Substitutions in a nanobody against a bacterial Smr domain-containing protein

Target, a bacterial Smr domain-containing protein: MDPVIIPIDGVLDLHTFAPGELKDLMHDYIDACLEAGIHDLRIIHGKGSGVMRARVRSLLKKDPRVAAVEDAPADAGGWGATLVRLNRT

Starting nanobody, numbered sequentially along its chain: EVQLVESGGGLVQPGGSLTLSCAASGFTFRFASMAWYRQAPGKKRELVAGIHDDLPPRYADSVKGRFTISRDNAKNSVYLQMNSLRAEDTAVYYCAATVNNRGEGILEQYWGQGTLVTVSS

A model of the two together, with the target as the first chain:
């Protein structure tokens, strides 16, 4: 079975992932970004019912590696995406 | 080259128990996030349990208190102990691994072939 490839480029698209996967996936993704020197992320969770957005934002607010969580501007996904700034130290 | 081989599936009566095993090779097992997923006919695949050395084990609400995930880094294996089984636990169970492929700038998620668990009276 072919692996699922997740590029470590600061943009994480969550469309194909189940809500139960998010905590472990985001933990591993943030670690990988920090290791690669990437500190500005865009998490694409979609607009839907807002459940994914709420879960993503809750996980980010609890994560000590996260410095800031902001709404995306319209041209970067708007309400369907969340901007994240990671701690540089 | 990466392989995840599940075993331990079968037919069991409600209230019974099974232990699933997943033997892994082809990557540095100790540092991978390991998980069990399941997919019932006509349903979307769902996380059952996840384990990573840096995090406490995680469980879907529907299995908390009944299922236990564990790993043995020396044997490159992950296990799922399933107790108090119910008909709704009937599914194909998949082992999955998420690996940081450093030097290529990617995370890779690998899947096993699955093992069928049927809970029926």
């Amino acid at each position: 079975m072919d692996p699922v490839i997740i590029p470590i480029d600061g943009v994480l698209d969550l469309h194909t992932f189940a809500p139960g996967e998010l905590k472990d996936l985001m933990h591993d993704y943030i670690d990988a970004c920090l290791e690669a020197g990437i500190h500005d992320l865009r998490i694409i969770h979609g607009k839907g019912s807002g459940v994914m957005r709420a879960r993503v934002r809750s996980l980010l607010k609890k994560d000590p590696r996260v410095a800031a969580v902001e709404d995306a501007p319209a041209d970067a996904g708007g309400w369907g995406a969340t901007l994240v700034r990671l701690n540089r130290t | 080259e990466v392989q995840l081989v599940e075993s331990g599936g079968g037919l069991v009566q409600p209230g019974g128990s099974l232990t699933l095993s997943c033997a892994a090779s082809g990557f540095t097992f100790r540092f991978a996030s390991m998980a069990w997923y399941r997919q019932a006919p006509g349903k979307k695949r769902e996380l059952v349990a996840g384990i990573h050395d840096d995090l406490p084990p995680r469980y879907a609400d529907s299995v908390k208190g009944r299922f236990t995930i564990s790993r043995d880094n020396a044997k490159n294996s992950v296990y799922l102990q399933m107790n108090s089984l119910r008909a709704e636990d009937t599914a194909v169970y998949y082992c999955a691994a998420t690996v940081n492929n450093r030097g290529e700038g990617i995370l890779e998620q690998y899947w096993g072939q699955g093992t069928l668990v049927t809970v029926s009276s």

All structures and changes in binding described here were computed rather than measured.

1. The first variant combined Ser33Glu in CDR1 with Tyr110Val in CDR3. In the starting binder, Ser33 donated a hydrogen bond to target Asp28, and Tyr110 rested against target Pro3. The binder's predicted grip was greatly loosened, and the starting design remained the running best. No reliable complex emerged. A glutamate facing Asp28 would plausibly be repelled, but its effect could not be separated from the loss of the aromatic ring at 110.

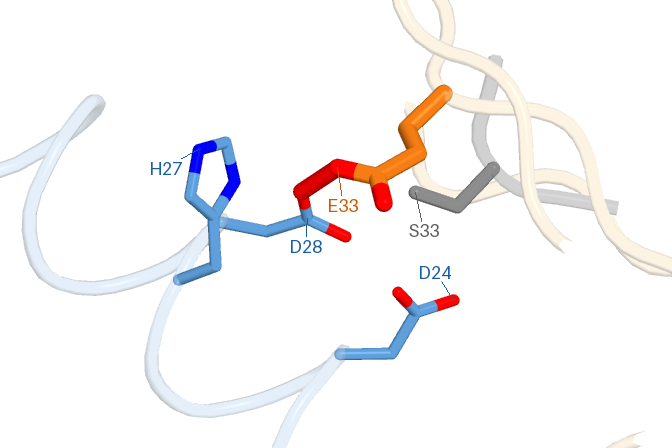
Ser33Glu beside target Asp24, His27 and Asp28, with the old side chain in gray, the new one in orange and target residues in blue. The close-ups each come from a single predicted structure, whose polar contacts are dashed; the text counts only contacts that most of the models share.

2. Gln109Ile changed a CDR3 residue whose backbone was hydrogen-bonded to that of target Val4. Set against the running best, the variant's predicted affinity came out ahead, and the substitution was carried forward. Ile109 kept the backbone bond and added side-chain contact with target Ile6, while framework contacts shifted around target Ala18, Gly20 and Asp24. A branched hydrocarbon probably suited this nonpolar surface better than an amide did.

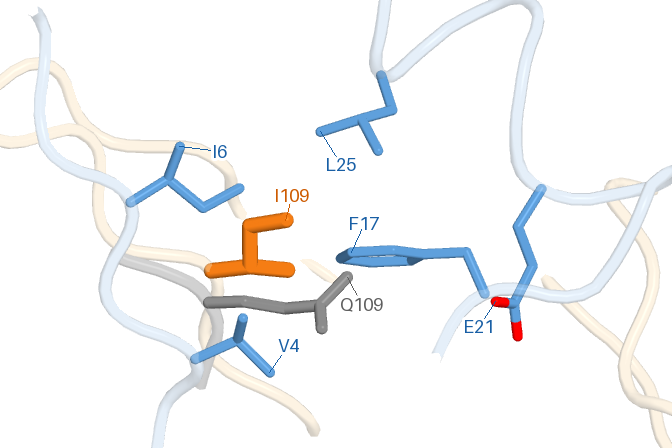
Gln109Ile among target Val4, Ile6, Phe17 and Leu25.

3. Thr98Ile and Leu107Phe were made together in CDR3. Thr98 lay against target Asp28, while Leu107 formed a backbone hydrogen bond with target Ile6 and nestled among target Ile8, Tyr29 and Ala32. Interaction with the target was predicted to be strongly disfavoured, and neither substitution was kept. The binder could not be placed with confidence. Crowding at 107 or a nonpolar group beside Asp28 could have been responsible.

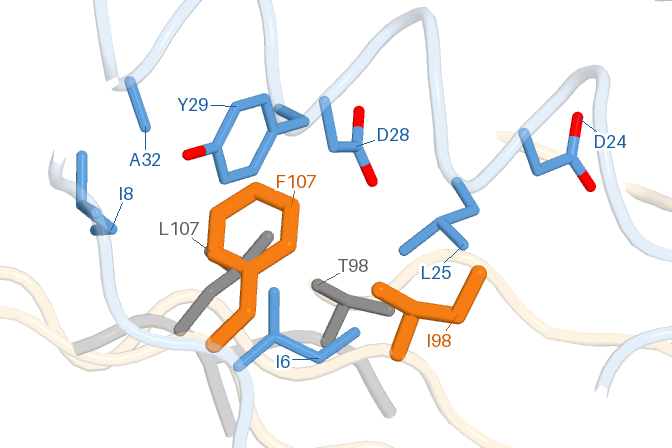
Leu107Phe and Thr98Ile near target Ile6, Ile8, Asp28, Tyr29 and Ala32.

4. Leu107Gly and Ile109Phe replaced two aliphatic CDR3 side chains, the first touching target Ile8, Tyr29 and Ala32, the second target Ile6. The expected effect was much weaker binding, so the pair was set aside. No dependable binding geometry was found. Glycine would remove packing and make the backbone more flexible, while phenylalanine might fit poorly at 109, though neither was tested alone.

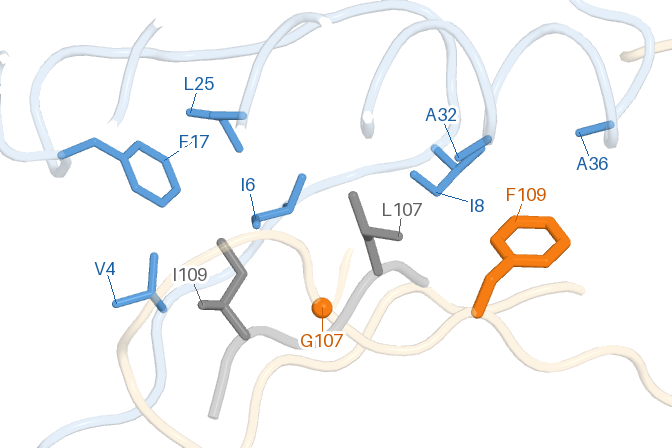
Leu107Gly and Ile109Phe near target Val4, Ile6, Ile8, Phe17 and Ala32.

5. Ser33Ala removed the CDR1 hydroxyl that bonded to target Asp28. Compared with the running best, modelled binding was weaker, and serine stayed. Alanine made only glancing contact with Asp28. Since no other contact changed, the hydrogen bond itself probably contributed to the interface.

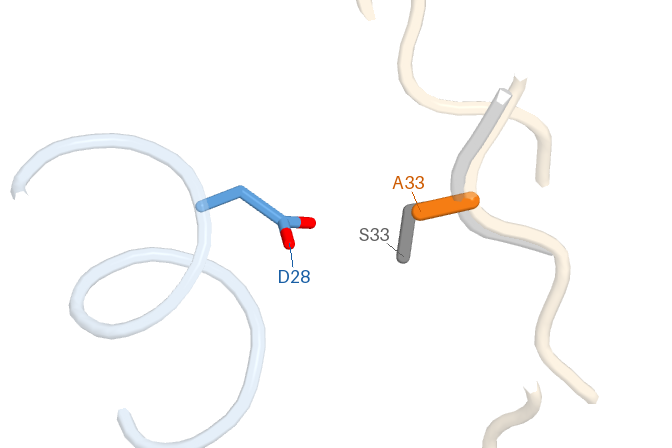
Ser33Ala opposite target Asp28.

6. The binder was altered by Leu107Tyr, at the CDR3 position lying among target Ile8, Tyr29 and Ala32. Its computed grip was thereby loosened severely, and leucine was retained. The model gave no trustworthy arrangement of the two chains. A rigid phenol ring was presumably a poor match for a site that accommodated the smaller leucine.

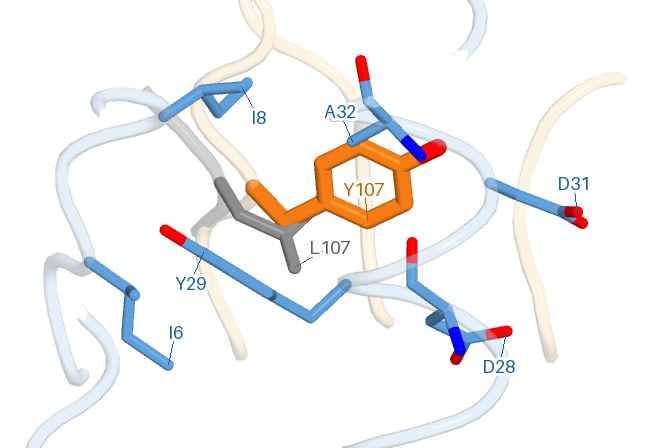
Leu107Tyr, superimposed on the earlier design's pose, with target Ile6, Ile8, Tyr29 and Ala32.

7. Ile109Tyr replaced the CDR3 residue that paired with the backbone of target Val4 and touched target Ile6. Its predicted affinity came out far behind that of the running best, which stood. Tyrosine preserved the backbone bond but lost the Ile6 contact. Framework contacts with target Ala18 and Gly20 also disappeared, although binder Tyr110 reached target Met1. Backbone pairing apparently needed the support of a well-fitting side chain.

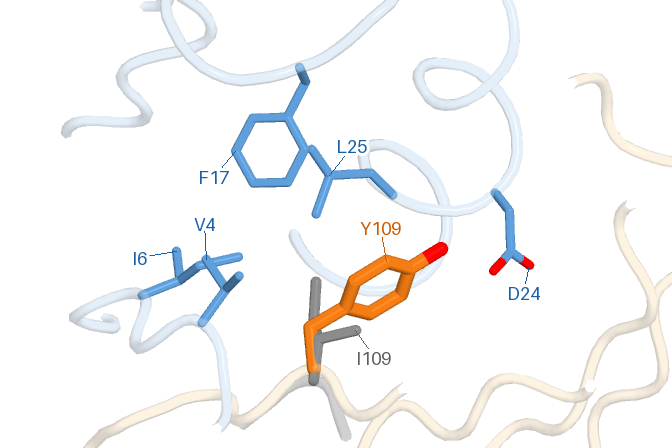
Ile109Tyr among target Val4, Ile6, Phe17 and Leu25.

8. Ser33Asn put an amide in place of the CDR1 hydroxyl bonded to target Asp28. Under this variant, the predicted interaction was essentially unaffected, and the running best kept its serine. Asparagine also formed a hydrogen bond with Asp28. Read alongside Ser33Ala, this suggested that the bond mattered more than which small polar residue supplied it.

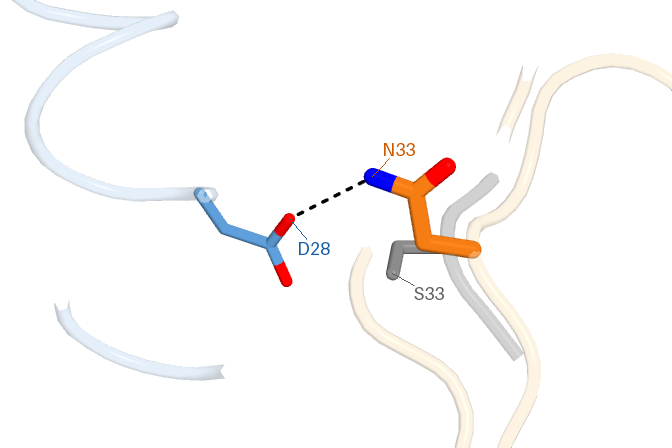
Ser33Asn opposite target Asp28.

9. Arg102His was paired with Tyr110Phe in CDR3. Arg102 lay along target Glu35 and formed a salt bridge with it, and Tyr110 touched target Pro3. The computed effect was that binding became weaker, and both were dropped. Histidine offered Glu35 only a hydrogen bond, whereas phenylalanine maintained the Pro3 contact. Elsewhere, some framework contacts vanished, and binder Asp54 and Arg58 approached like charges on the target. The lost salt bridge was a plausible cause, but this variant did not isolate it.

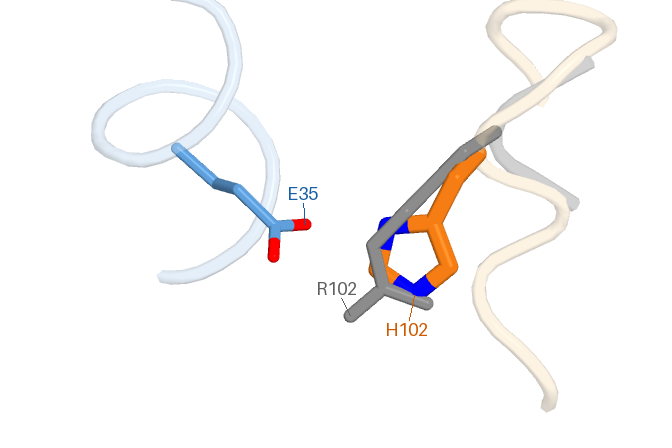
Arg102His beside target Glu35.

10. Leu107Lys exchanged the CDR3 leucine that contacted target Ile8, Tyr29 and Ala32 for a longer, positively charged residue. Against the running best, predicted binding was much weaker, and the substitution was discarded. No convincing complex was obtained. Despite the acidic target residues nearby, the cost of burying a charge among nonpolar groups probably outweighed any attraction.

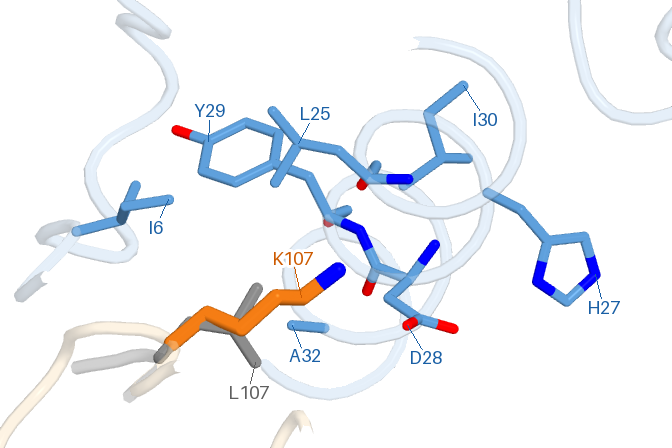
Leu107Lys, overlaid on the earlier design's pose, with target Ile6, Leu25, Asp28, Tyr29 and Ala32.

11. Glu104Arg and Ile106Thr altered CDR3, where Glu104 had no persistent target contact and Ile106 leaned on target Ile5. The binder's modelled grip was tightened, and both substitutions entered the running best. Thr106 touched target Ile5 and Ile6, while Arg104 found no steady partner. In the framework, Tyr37 and Leu47 gained contacts with target Glu21, Arg45 traded its salt bridge with Glu21 for contact with target Met1, and contacts with target Ala18 and Gly20 lapsed. The gain might have come from altered packing or from longer-range attraction to the target's acidic residues, and neither substitution could be credited alone.

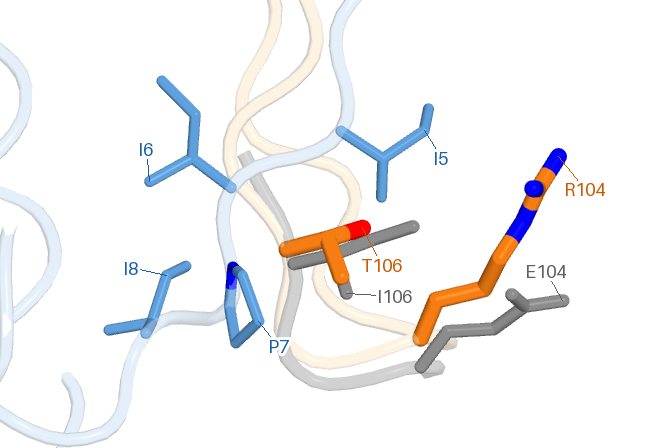
Ile106Thr and Glu104Arg alongside target Ile5, Ile6, Pro7 and Ile8.

12. Thr106Leu and Ile109Asn were combined in CDR3. Thr106 touched target Ile5 and Ile6, and Ile109, still paired with the backbone of target Val4, now lay against that residue and target Phe17. Predicted affinity fell far behind the running best, and neither was adopted. The binder's position was too uncertain for contacts to be assigned. A short amide in nonpolar surroundings was a likely liability, although Leu106 may also have contributed.

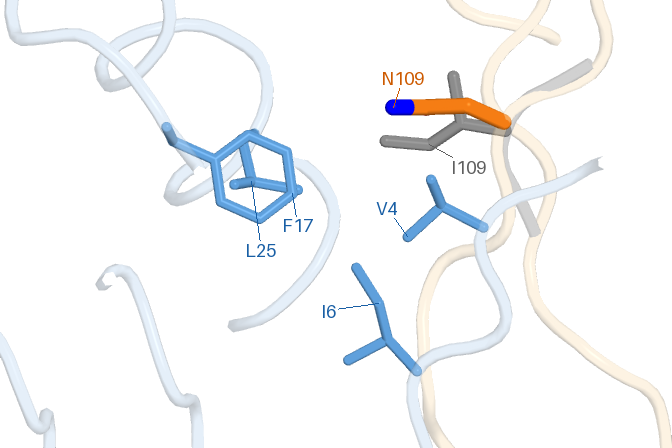
Ile109Asn, placed on the earlier design's pose, with target Val4, Ile6, Phe17 and Leu25.

13. Leu107Tyr was tried again in the updated CDR3, where the leucine bonded to the backbone of target Ile6 and touched target Asp28 and Tyr29. Interaction was predicted to be heavily disfavoured, so leucine remained. This time a complex could be modelled: tyrosine kept those contacts and also pressed against target Ile6, Ile8 and Leu25, while binder Arg45 left target Met1. The contacts did not explain so large a loss, a reminder that touching more residues need not mean fitting better.

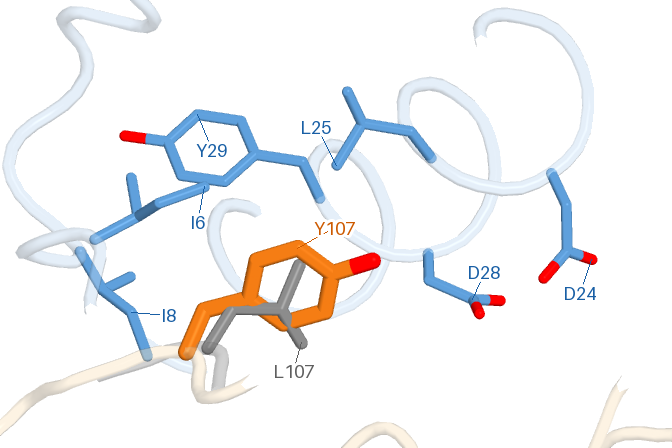
Leu107Tyr among target Ile6, Ile8, Leu25, Asp28 and Tyr29.

14. Ile109Asp introduced a short acidic side chain where the CDR3 isoleucine met target Val4 and Phe17. The expected effect was a large weakening of binding, and the running best was unchanged. The calculation settled on no reliable complex. A carboxylate here would probably have to shed water without gaining a compensating partner.

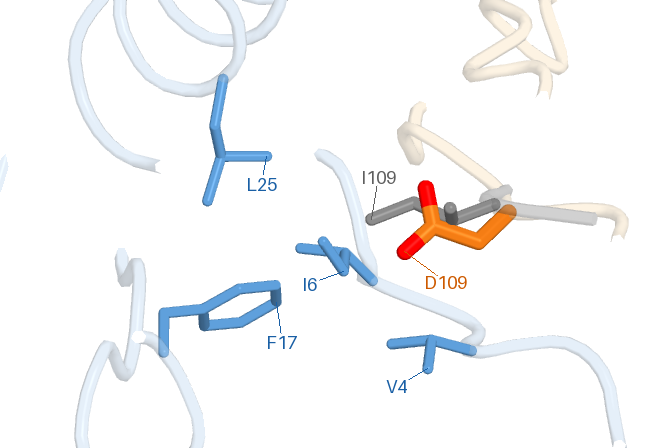
Ile109Asp, superimposed on the earlier design's pose, with target Val4, Ile6, Phe17 and Leu25.

15. Ile109Glu placed a longer acid at the same CDR3 contact with target Val4 and Phe17. Relative to the running best, computed binding was far weaker, and isoleucine was kept. Again the binder could not be positioned reliably. The extra methylene brought no rescue, consistent with a site that preferred aliphatic side chains to acids of either length.

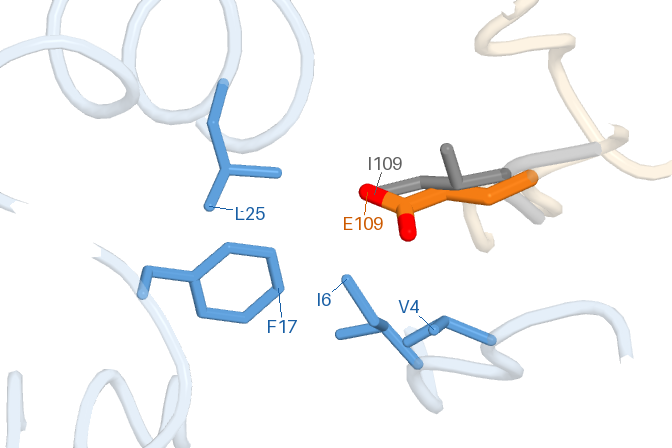
Ile109Glu, overlaid on the earlier design's pose, with target Val4, Ile6, Phe17 and Leu25.

16. The binder was altered by Ser33Gln in CDR1 and Glu108Ile in CDR3. Ser33 bonded to target Asp28, and Glu108 lay against target Ile5. The predicted grip was loosened, and the pair was not retained. Gln33 touched and hydrogen-bonded to target Asp24 instead of Asp28. Ile108 preserved the Ile5 contact, but binder Thr106 lost touch with target Ile6. Loss of the Asp28 bond would agree with the alanine result, though a contribution from Ile108 could not be excluded.

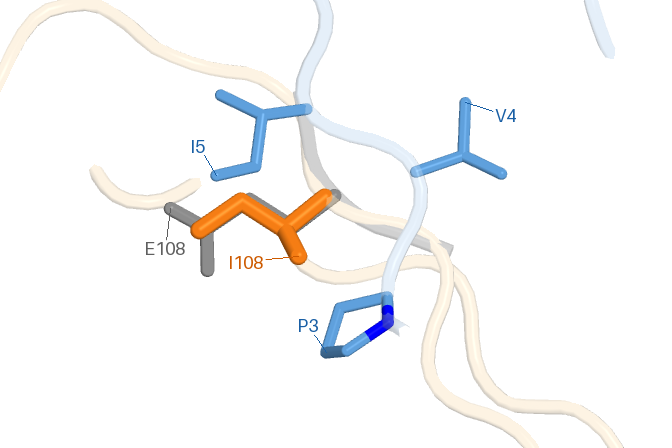
Glu108Ile beside target Pro3, Val4 and Ile5.

17. Glu108Val changed only the CDR3 glutamate resting on target Ile5. Its predicted affinity came out about even with the running best, which retained glutamate. Valine also touched Ile5, and binder Thr106 again lost its contact with target Ile6. Neither that contact nor the charge at 108 therefore seemed essential, which pointed tentatively to Gln33 as the difficulty in the preceding variant.

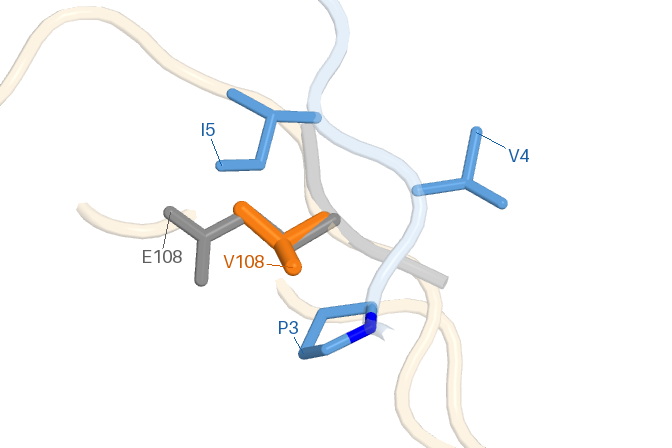
Glu108Val beside target Pro3, Val4 and Ile5.

18. Arg102Tyr replaced the CDR3 arginine that lay along target Glu35 and paired with its charge. Under this variant, the modelled interaction was disfavoured, and arginine stayed. Tyrosine hydrogen-bonded to Glu35, while framework contacts with target Met1 and Glu21 were lost. As with histidine, a hydrogen bond appeared to be an inadequate substitute for arginine's charge and packing.

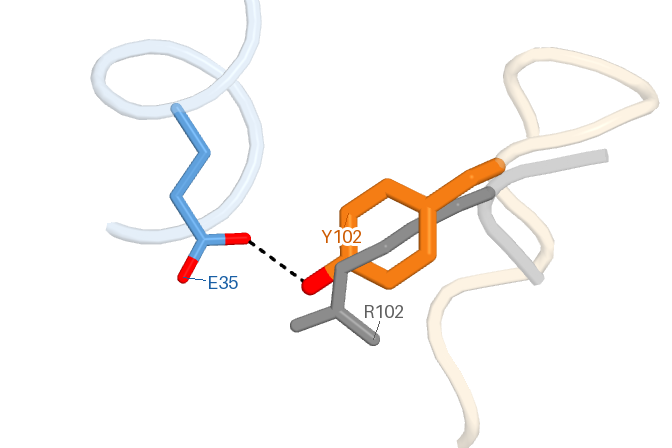
Arg102Tyr beside target Glu35.

19. Leu55Arg changed a CDR2 leucine that rested on target His27. The predicted effect was stronger binding, and this variant became the running best. Binder Arg55 still lay against His27, now hydrogen-bonded to it, and formed salt bridges with target Asp24 and Asp28. At target Glu21, binder Arg45 regained its salt bridge as binder Tyr37 lost its hydrogen bond. Arginine probably suited this helix because its long side chain preserved packing while delivering positive charge to acids one turn apart.

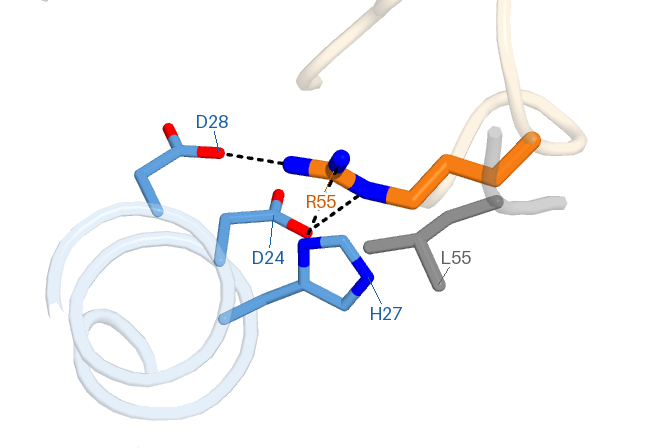
Leu55Arg facing target Asp24, His27 and Asp28.

The best design overall carried Leu55Arg, Glu104Arg, Ile106Thr and Gln109Ile. It was predicted to bind far better than the starting nanobody, and its interface was modelled with confidence.

Final sequence: EVQLVESGGGLVQPGGSLTLSCAASGFTFRFASMAWYRQAPGKKRELVAGIHDDRPPRYADSVKGRFTISRDNAKNSVYLQMNSLRAEDTAVYYCAATVNNRGRGTLEIYWGQGTLVTVSS

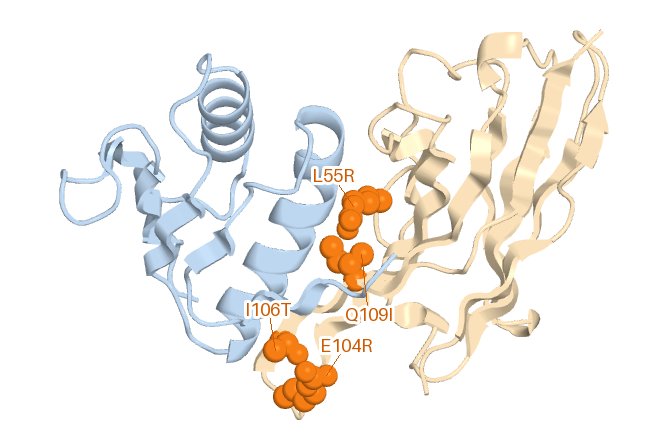
The whole final complex, with the target in pale blue, the binder in pale orange and side chains that differ from the start as orange spheres.

The predictions favoured a binder whose CDR3 ran alongside the target's strand, with binder positions 105, 107 and 109 making backbone hydrogen bonds to target Ile8, Ile6 and Val4, respectively. This pairing was best supported by medium-sized aliphatic side chains, leucine at 107 and isoleucine at 109. Position 108 was more permissive, accepting glutamate or valine, while arginine at 104 and threonine at 106 were favoured as a pair, their separate contributions unknown.

Against the target's acidic helix, the predictions favoured positive charge and well-placed hydrogen-bond donors: arginine at binder position 55 for target Asp24, His27 and Asp28, arginine at 102 for target Glu35, and serine or asparagine at 33 for target Asp28. The clearest choices to avoid in the binder were tyrosine or lysine at 107, tyrosine or an acid at 109, and substitutions that gave up the hydrogen bond at 33 or the salt bridge at 102.